# Nanobody substitutions at an acidic surface of a fungal A/B barrel protein

A loop glutamate, ringed by side chains from every CDR of a nanobody, marks the binding site on the stress-response A/B barrel domain-containing protein of Cerrena zonata. Around it lie other acidic residues, a histidine and accessible backbone.

Target sequence: MTVKHIAFAKFKPTLDSDSKKETFERLKGLIETIHLVEGYTLGPPLKHPLARNQGWDIALLADFQDLETYNEYRQHETHLQMMKLLQGVTEDVLSYQIEVSPAPSKC

Starting nanobody (VHH) sequence: QVQLVESGGGLVQAGDSLRLSCAASGRTDSIRLMAWFRQAPGKEREFVAAINVRYGRTYYADSVRGRFTISKDNAKNTVNLRMNSLKSEDTAIYYCAAAEKIRSPTLYSESDYDYWGQGTQVTVSS

Predicted structure:
Amino acid sequence: MTVKHIAFAKFKPTLDSDSKKETFERLKGLIETIHLVEGYTLGPPLKHPLARNQGWDIALLADFQDLETYNEYRQHETHLQMMKLLQGVTEDVLSYQIEVSPAPSKC
Amino acid sequence: QVQLVESGGGLVQAGDSLRLSCAASGRTDSIRLMAWFRQAPGKEREFVAAINVRYGRTYYADSVRGRFTISKDNAKNTVNLRMNSLKSEDTAIYYCAAAEKIRSPTLYSESDYDYWGQGTQVTVSS
């Protein structure tokens, strides 16, 4: 069973736009180094009048081989650096994990 | 049981390009990482490049970043290492490796790989 990790964060209201942009660049640079993350999507909310972002500024979707790999990720030094970075610039974080059947190996 | 066979090694001059291939056979559906390591005379085997075969993410040692490209040919169960701008320091036996399990703390350690090829010699003359 694969694990999908889903996380959202809200920036502190006083954070300027350059610091927000820098935060995304630093998060991307950090997660790119973590081989335990098989694939990921990191981004700001959809910029559209009908989008329902509910005040969240950051979304991360990350895939792991299994629960053991996800647990190792949580303890990984680079993941701890990501958490420390977010603690300094965000006012709220929500995370959610689901267990998913692997996609068929062919077709 | 997975078997790995390297090919494409040879003698080239500095500045040349060379392409290594690693063919995987057997029960390859369980493989998550494929990698190239190399061992120069008198040195320890060192990491060169890796690819997550499912998601296509690639990883490189600093010494080869920008010069070498790892890629996967899904149709042939083959992983390739395209080596450009070769230097005499790239002279080594190049080994293909594969792992079924993604392990911590890094992907750079030999101990994280379950299967190994016999190696192919690359010699770069100045």

Residues are numbered sequentially along each chain, without an antibody numbering scheme, so the target's glutamate is Glu38 and its histidine His35. All structures here are computer models, and every effect on binding is predicted from them rather than measured. Each candidate is made from, and compared with, the best design so far, called the parent sequence. Substitutions are always in the binder.

## CDR3 beside the target's loops and helix

The first candidate carries S104I. Binder Ser104 rests against target Glu72 and forms a backbone hydrogen bond with it. The substitution is predicted to weaken binding and is dropped. The model finds no reliable placement for this candidate, so it is only an inference that the branched side chain disturbs the backbone near Glu72.

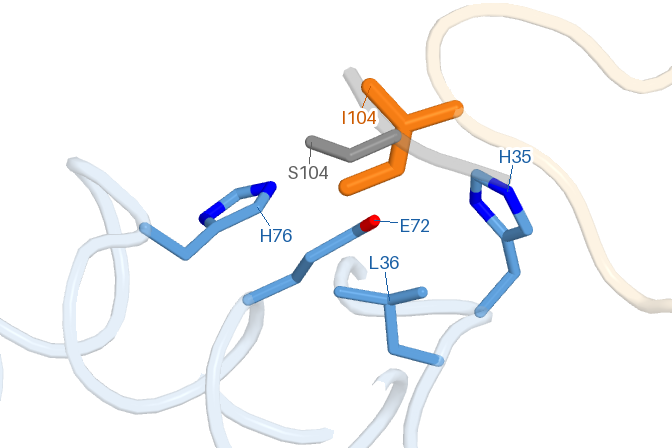
S104I is shown with target His35, Leu36, Glu72 and His76, with the old side chain gray, the new one orange and target residues blue. The close-ups each come from a single predicted structure, whose polar contacts are dashed; a bond that most other predictions lack is treated as absent in the text.

I102S replaces an isoleucine that lies against target His35, Leu36 and Glu38 while its backbone bonds to Gln65. Binding is predicted to weaken, and the isoleucine stays. No dependable pose emerges, but serine is probably too small and polar to cover this stretch of loop.

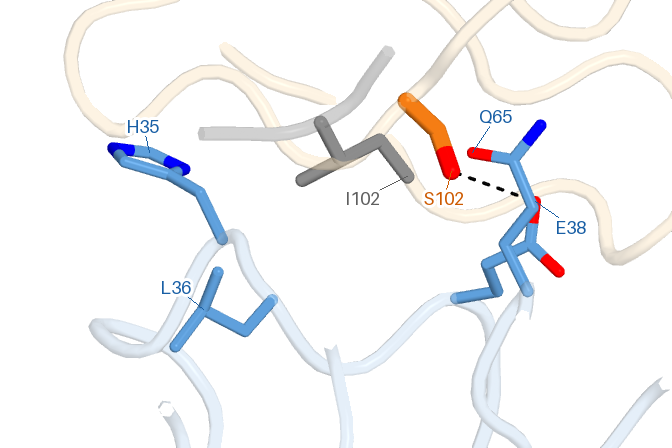
I102S is shown with target His35, Leu36, Glu38 and Gln65.

P105T changes a proline that only grazes target His35 and His76. It is predicted to strengthen binding greatly, and this candidate becomes the parent sequence. The threonine makes no lasting target contact, while binder Lys101 loses its salt bridge to target Glu68 and binder Ser104 its packing against target Glu72. The contacts do not explain the gain. Removing the proline ring may let CDR3 adopt a more suitable backbone shape.

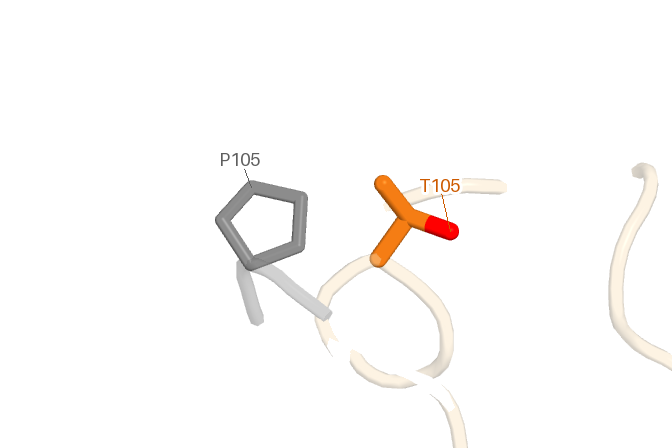
P105T is shown with no target residue near enough to draw.

E100P+K101E alters a glutamate whose backbone bonds to target Gln65 and a lysine paired with target Asp66. The pair is predicted to weaken binding sharply and is discarded, with no trustworthy pose to inspect. Proline lacks a backbone NH, and the new glutamate would bring negative charge toward Asp66, so either could be responsible.

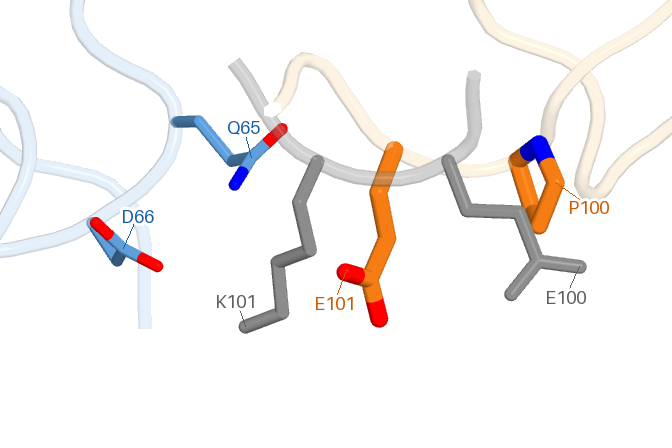
E100P+K101E is shown with target Gln65 and Asp66.

## The CDR2 aromatic contact, CDR1 and the middle of CDR3

In Y55W+S104Y, the outgoing tyrosine covers target Glu38, Gly39 and Asp63 and hydrogen bonds to Asp63, and the serine holds target Glu72 through its backbone. Predicted binding weakens greatly, so neither substitution is kept. Tryptophan retains the packing without the hydrogen bond. The new tyrosine keeps the Glu72 bond and reaches target His35, His76 and Glu77, while binder Arg103 gains target Asp66 and Thr69. These added contacts do not account for the loss, though fitting larger rings may carry a cost in strain.

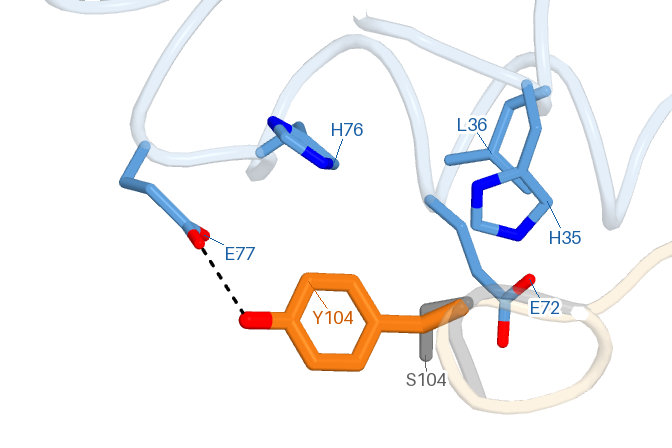
S104Y is shown with target His35, Leu36, Glu72, His76 and Glu77.

L33I exchanges a CDR1 leucine that has no persistent contact with the target. Predicted binding is essentially unchanged, and the parent sequence stands. Isoleucine does not engage the target either, consistent with a conservative swap outside the contact surface.

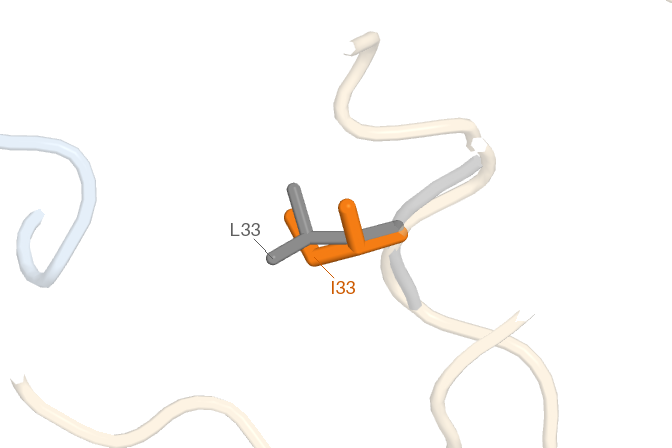
L33I is shown with no target residue within drawing range.

The next candidate is Y55F+R103K+S104D. Binder Tyr55 packs against the target and bonds to its Asp63, Arg103 has a backbone bond to target His35 and a salt bridge to Glu68, and Ser104 bonds to target Glu72. The combination is predicted to weaken binding and is set aside. Phenylalanine keeps only the packing, lysine merely brushes the target, and aspartate shifts to target Leu36 and His76. Binder Lys101 regains target Glu68, but binder Arg32, Arg57 and Tyr59 lose contacts. Losing the arginine and adding an acid near an acidic helix are both plausible causes.

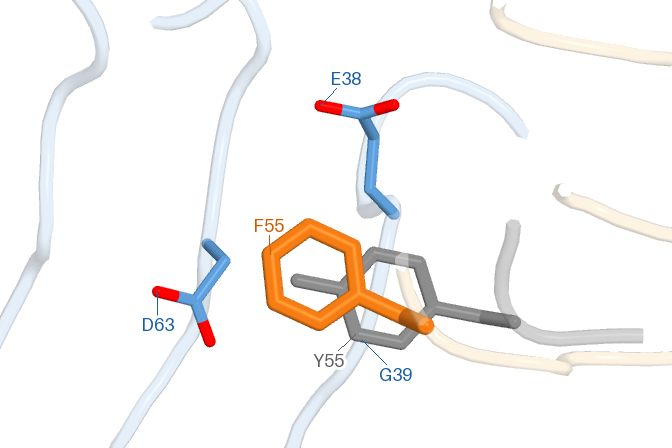
Y55F is shown with target Glu38, Gly39 and Asp63.

Y55F+K101R+D112L changes the same tyrosine, the lysine paired with target Asp66, and an aspartate without a stable target contact. This set is predicted to strengthen binding, and all of it enters the parent sequence. Phenylalanine again packs without the Asp63 hydrogen bond, arginine bridges target Asp66 and Glu68 and bonds to Gln65, and leucine skims target His35. Binder Asn52 and Arg54 gain contacts with target Glu38, and binder Thr105 gains a backbone bond to target His35. Arginine's broad charged group may suit the neighboring acids, although its contribution is not isolated.

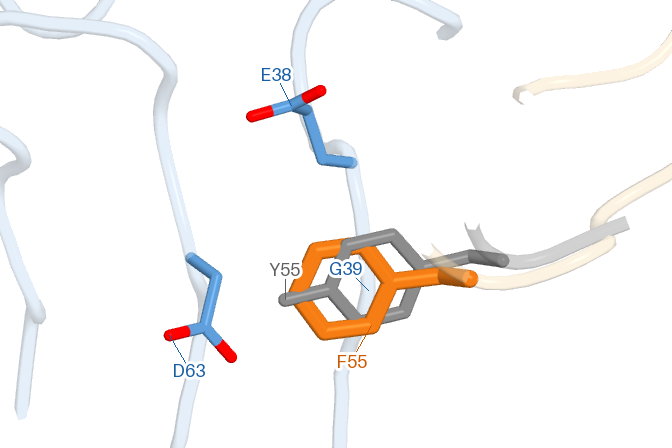
Y55F is shown beside target Glu38, Gly39 and Asp63.

F55Y+I102L returns a hydroxyl to the ring over target Gly39 and replaces the isoleucine lying against target His35, Leu36 and Glu38. Binding is predicted to stay about level, and the candidate is not adopted. The bond to target Asp63 returns, while binder Arg54 loses its salt bridge. Leucine keeps backbone bonds to target Gln65 and Thr69 but packs only against Glu38. Either both changes matter little or their effects offset each other.

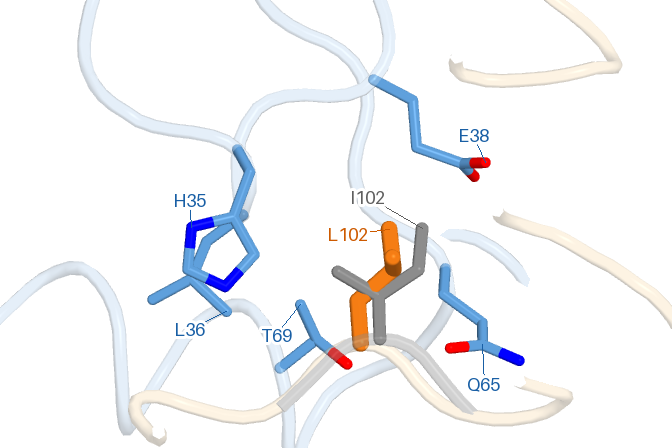
I102L is shown with target His35, Leu36, Glu38, Gln65 and Thr69.

## Contacts around the target's His35 and Glu38

D29N+R32L+R57N spans CDR1 and CDR2. Binder Asp29 lightly touches target Ser105, and binder Arg32 pairs with target Glu38 and leans on Gln65. Binder Arg57 bonds to the backbone of target Ile31, Glu32, Ile34 and Val37 and lies against Tyr40. A large weakening of binding is predicted, and the candidate is rejected. Its pose is uncertain, but asparagine is probably too short to replace arginine's backbone network, and leucine cannot form a salt bridge.

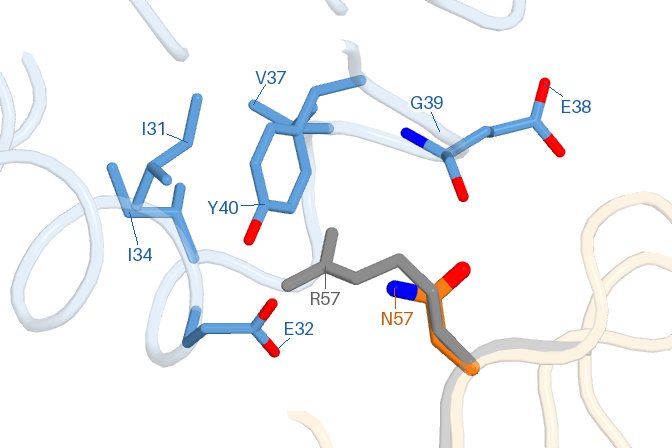
R57N, overlaid on the parent sequence's pose, is shown with target Ile31, Glu32, Ile34, Val37 and Tyr40.

R57I+Y59S+R103K replaces that backbone-binding arginine, a tyrosine resting on target His35, and the arginine whose own backbone bonds to His35. It is predicted to weaken binding severely and goes no further. The model cannot place it with confidence. Isoleucine has no side-chain hydrogen bond donors and serine offers little packing surface, so the hold on the target loop may fail at several points.

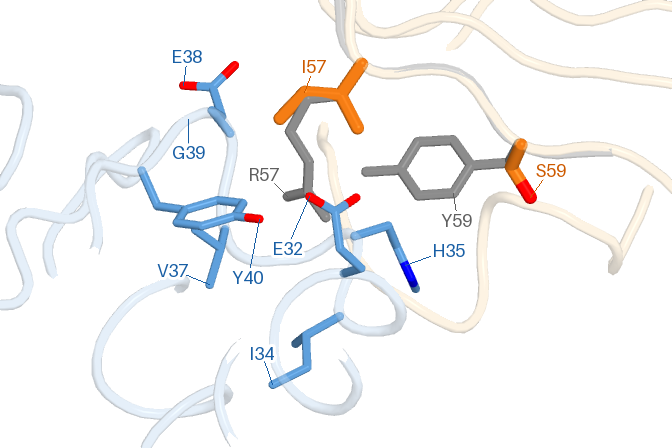
R57I+Y59S, overlaid on the parent sequence's pose, is shown with target Glu32, Ile34, His35, Val37 and Tyr40.

D29Y+I102Y+R103G affects the aspartate near target Ser105, the isoleucine seated among target His35, Leu36 and Glu38, and the arginine bonded to His35. Predicted binding is much weaker, leaving the parent sequence in place. No convincing pose is available. Tyrosine may be too large for the isoleucine's niche, and glycine may loosen CDR3.

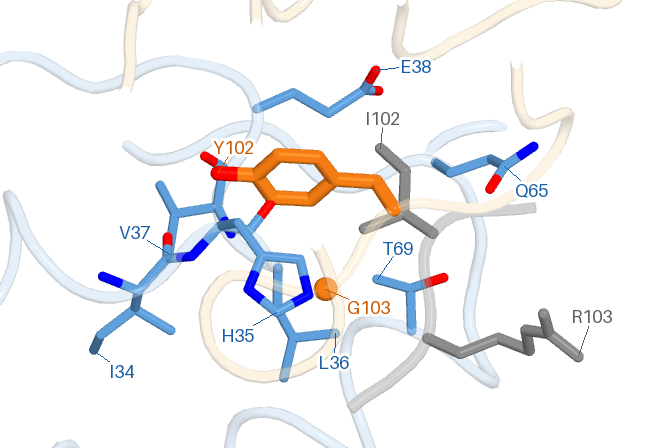
I102Y+R103G, overlaid on the parent sequence's pose, is shown with target His35, Leu36, Glu38, Gln65 and Thr69.

In R54Y+F55N+L107Y, the original arginine pairs with target Glu38, the phenylalanine covers Glu38, Gly39 and Asp63, and the leucine sits against His35. These substitutions are predicted to weaken binding greatly and are not retained. Binder Tyr54 packs against target Glu38 with no charge pairing, the asparagine bonds to that residue's backbone, and binder Tyr107 hardly reaches target His35. Binder Arg57 also loses part of its network. Because glycine leaves a flat surface suited to a ring, losing the phenylalanine probably contributes.

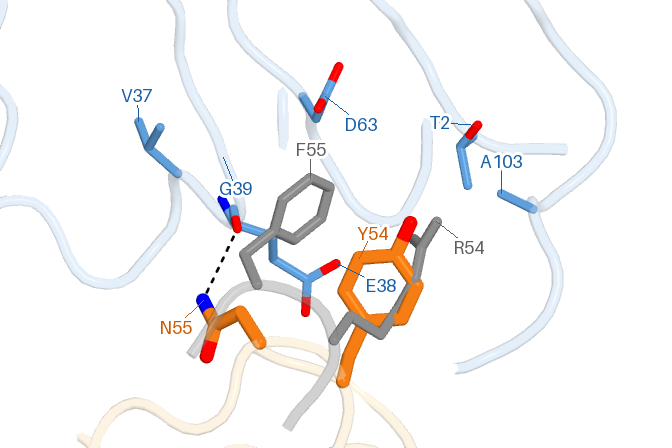
R54Y+F55N is shown with target Thr2, Val37, Glu38, Gly39, Asp63 and Ala103.

## The interface rim and the CDR3 backbone

D29S+T106P changes peripheral residues that make only glancing contact with target Ser105 and His35, respectively. Binding is predicted to strengthen, and both substitutions join the parent sequence. Serine has no regular target partner, and proline still just brushes His35. Binder Arg32 loses its salt bridge and binder Arg101 its bond to target Gln65, while binder Ser104 loses a hydrogen bond to target Glu72 but keeps the backbone one. The gain is therefore not evident from the contacts. Proline may steady CDR3, or removing a negative charge may ease the approach to an acidic surface.

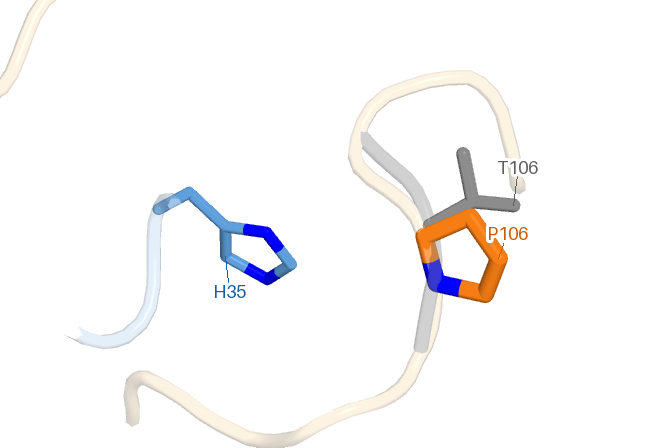
T106P is shown with target His35.

A99V+I102L+S104G involves an alanine with no settled target contact, the isoleucine that now packs against target Thr69 as well as His35, Leu36 and Glu38, and the serine bonded to target Glu72. The prediction shows no appreciable change in binding, so the parent sequence is kept. Valine remains uninvolved, leucine packs only against Glu38, and binder Arg32 recovers its salt bridge. The backbone bonds at binder positions 102 and 104 survive, which may explain the tolerance.

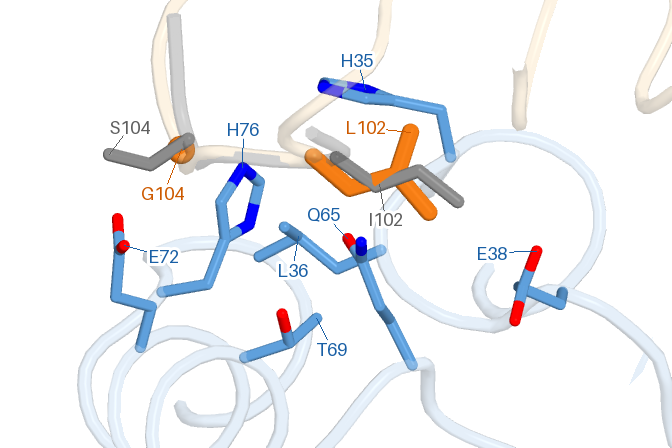
I102L+S104G is shown with target His35, Leu36, Glu38, Gln65, Thr69 and Glu72.

## The CDRs across the central target loop

N52S+R54H+L107K replaces an asparagine that bonds to and packs against target Glu38, an arginine now only skimming target Thr2, Glu38 and Ala103, and the leucine on His35. The candidate is predicted to weaken binding sharply and is dropped. Its placement is unresolved. Serine may fall short of Glu38, and a charged lysine may be a poor substitute for leucine's nonpolar contact.

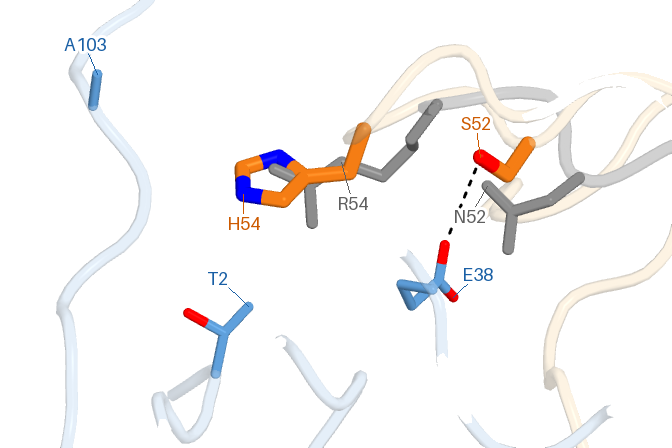
N52S+R54H is shown with target Thr2, Glu38 and Ala103.

N52G+R57L+L112F changes the same asparagine, the arginine that grips the target backbone and pairs with Glu32, and a leucine at the fringe of target His35. Binding is predicted to weaken greatly, and none of these is carried forward. Glycine loses the Glu38 contacts, and binder Leu57 only grazes target Val37, Glu38 and Gly39. Phenylalanine does pack against His35, and binder Arg32 regains its salt bridge, but these gains apparently cannot replace the polar network of CDR2.

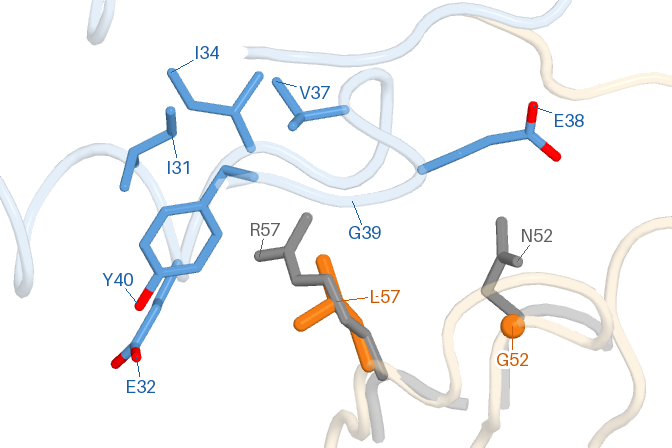
N52G+R57L is shown with target Ile31, Glu32, Ile34, Val37, Glu38 and Tyr40.

L33I recurs in the current parent sequence, where the leucine still lacks a consistent target contact. It is predicted to leave binding about the same and is not kept. Isoleucine forms no stable contact either, suggesting that the interface is indifferent to this swap.

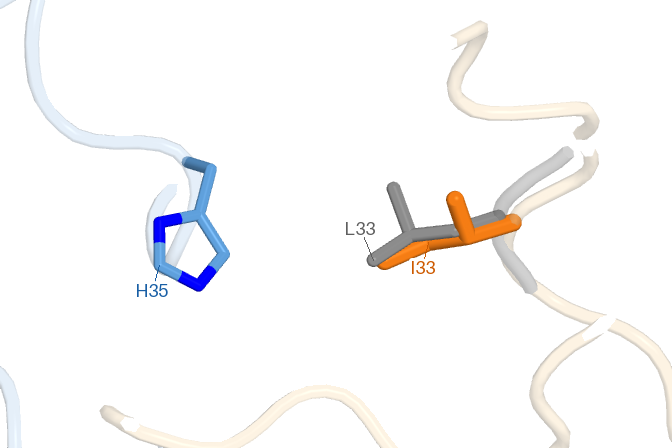
L33I is shown with target His35.

I102Y+R103N+T105K alters the isoleucine packed between target His35, Leu36, Glu38 and Thr69, along with an arginine and a threonine whose backbones bond to His35. That arginine also pairs with target Asp66 and Glu68, bonds to Thr69 and lies along Glu68 and Glu72. Predicted binding weakens severely, and the candidate is discarded without a credible pose. Crowding by tyrosine and loss of the arginine's charge are likely contributors, though they cannot be separated from the effect of the lysine.

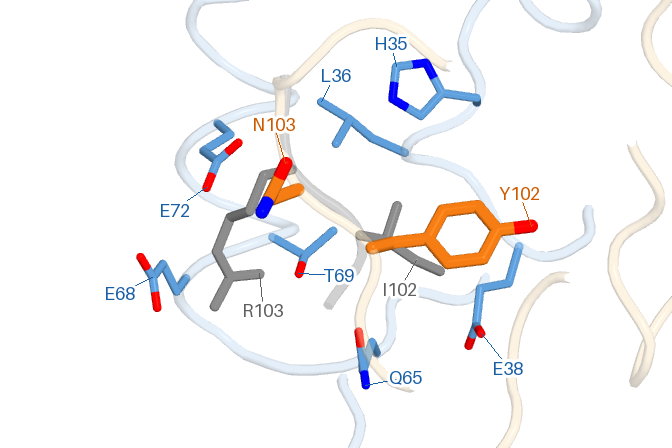
I102Y+R103N is shown with target His35, Leu36, Glu38, Gln65, Glu68, Thr69 and Glu72.

## The whole interface

The best design carries D29S+Y55F+K101R+P105T+T106P+D112L. It is predicted to bind far more strongly than the starting nanobody, and its modelled interface is of moderate confidence.

Final sequence: QVQLVESGGGLVQAGDSLRLSCAASGRTSSIRLMAWFRQAPGKEREFVAAINVRFGRTYYADSVRGRFTISKDNAKNTVNLRMNSLKSEDTAIYYCAAAERIRSTPLYSESLYDYWGQGTQVTVSS

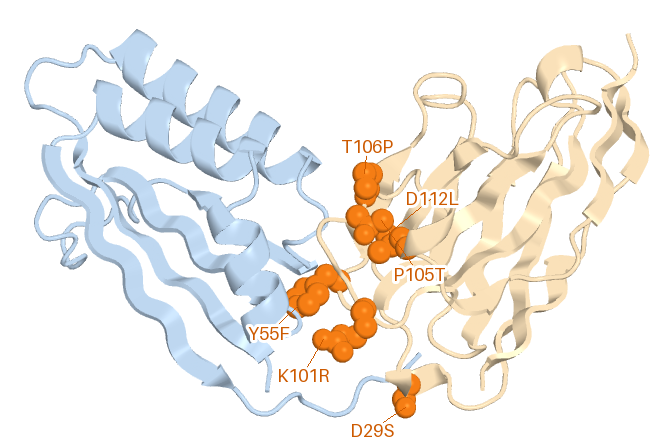
The final complex is shown with the target pale blue, the binder pale orange and the side chains that differ from the start as orange spheres.

The predictions favor a binder that grips the target's loop around His35 and Glu38 and offers positive charge to the nearby acids. In CDR2, this means Arg57 against the target backbone, Asn52 at target Glu38, phenylalanine or tyrosine at position 55 over target Gly39, and Tyr59 on target His35. In CDR3, it means isoleucine or leucine at 102, arginines at 101 and 103 facing target Asp66 and Glu68, a small neutral residue at 104, and Leu107 against target His35.

Loop shape also appears to matter, since CDR3 makes much of its contact through its backbone. Threonine in place of proline at binder position 105 is the only predicted gain traced to a single substitution, whereas proline at 106 is favored together with Ser29.

The predictions disfavor serine or tyrosine at binder position 102, bulky residues at 104, acids at 101 or 104, loss of the ring at 55, and replacement of Asn52, Arg57 or Arg103. Apart from I102S and S104I, these cautions rest on combined substitutions and are less certain for any one position.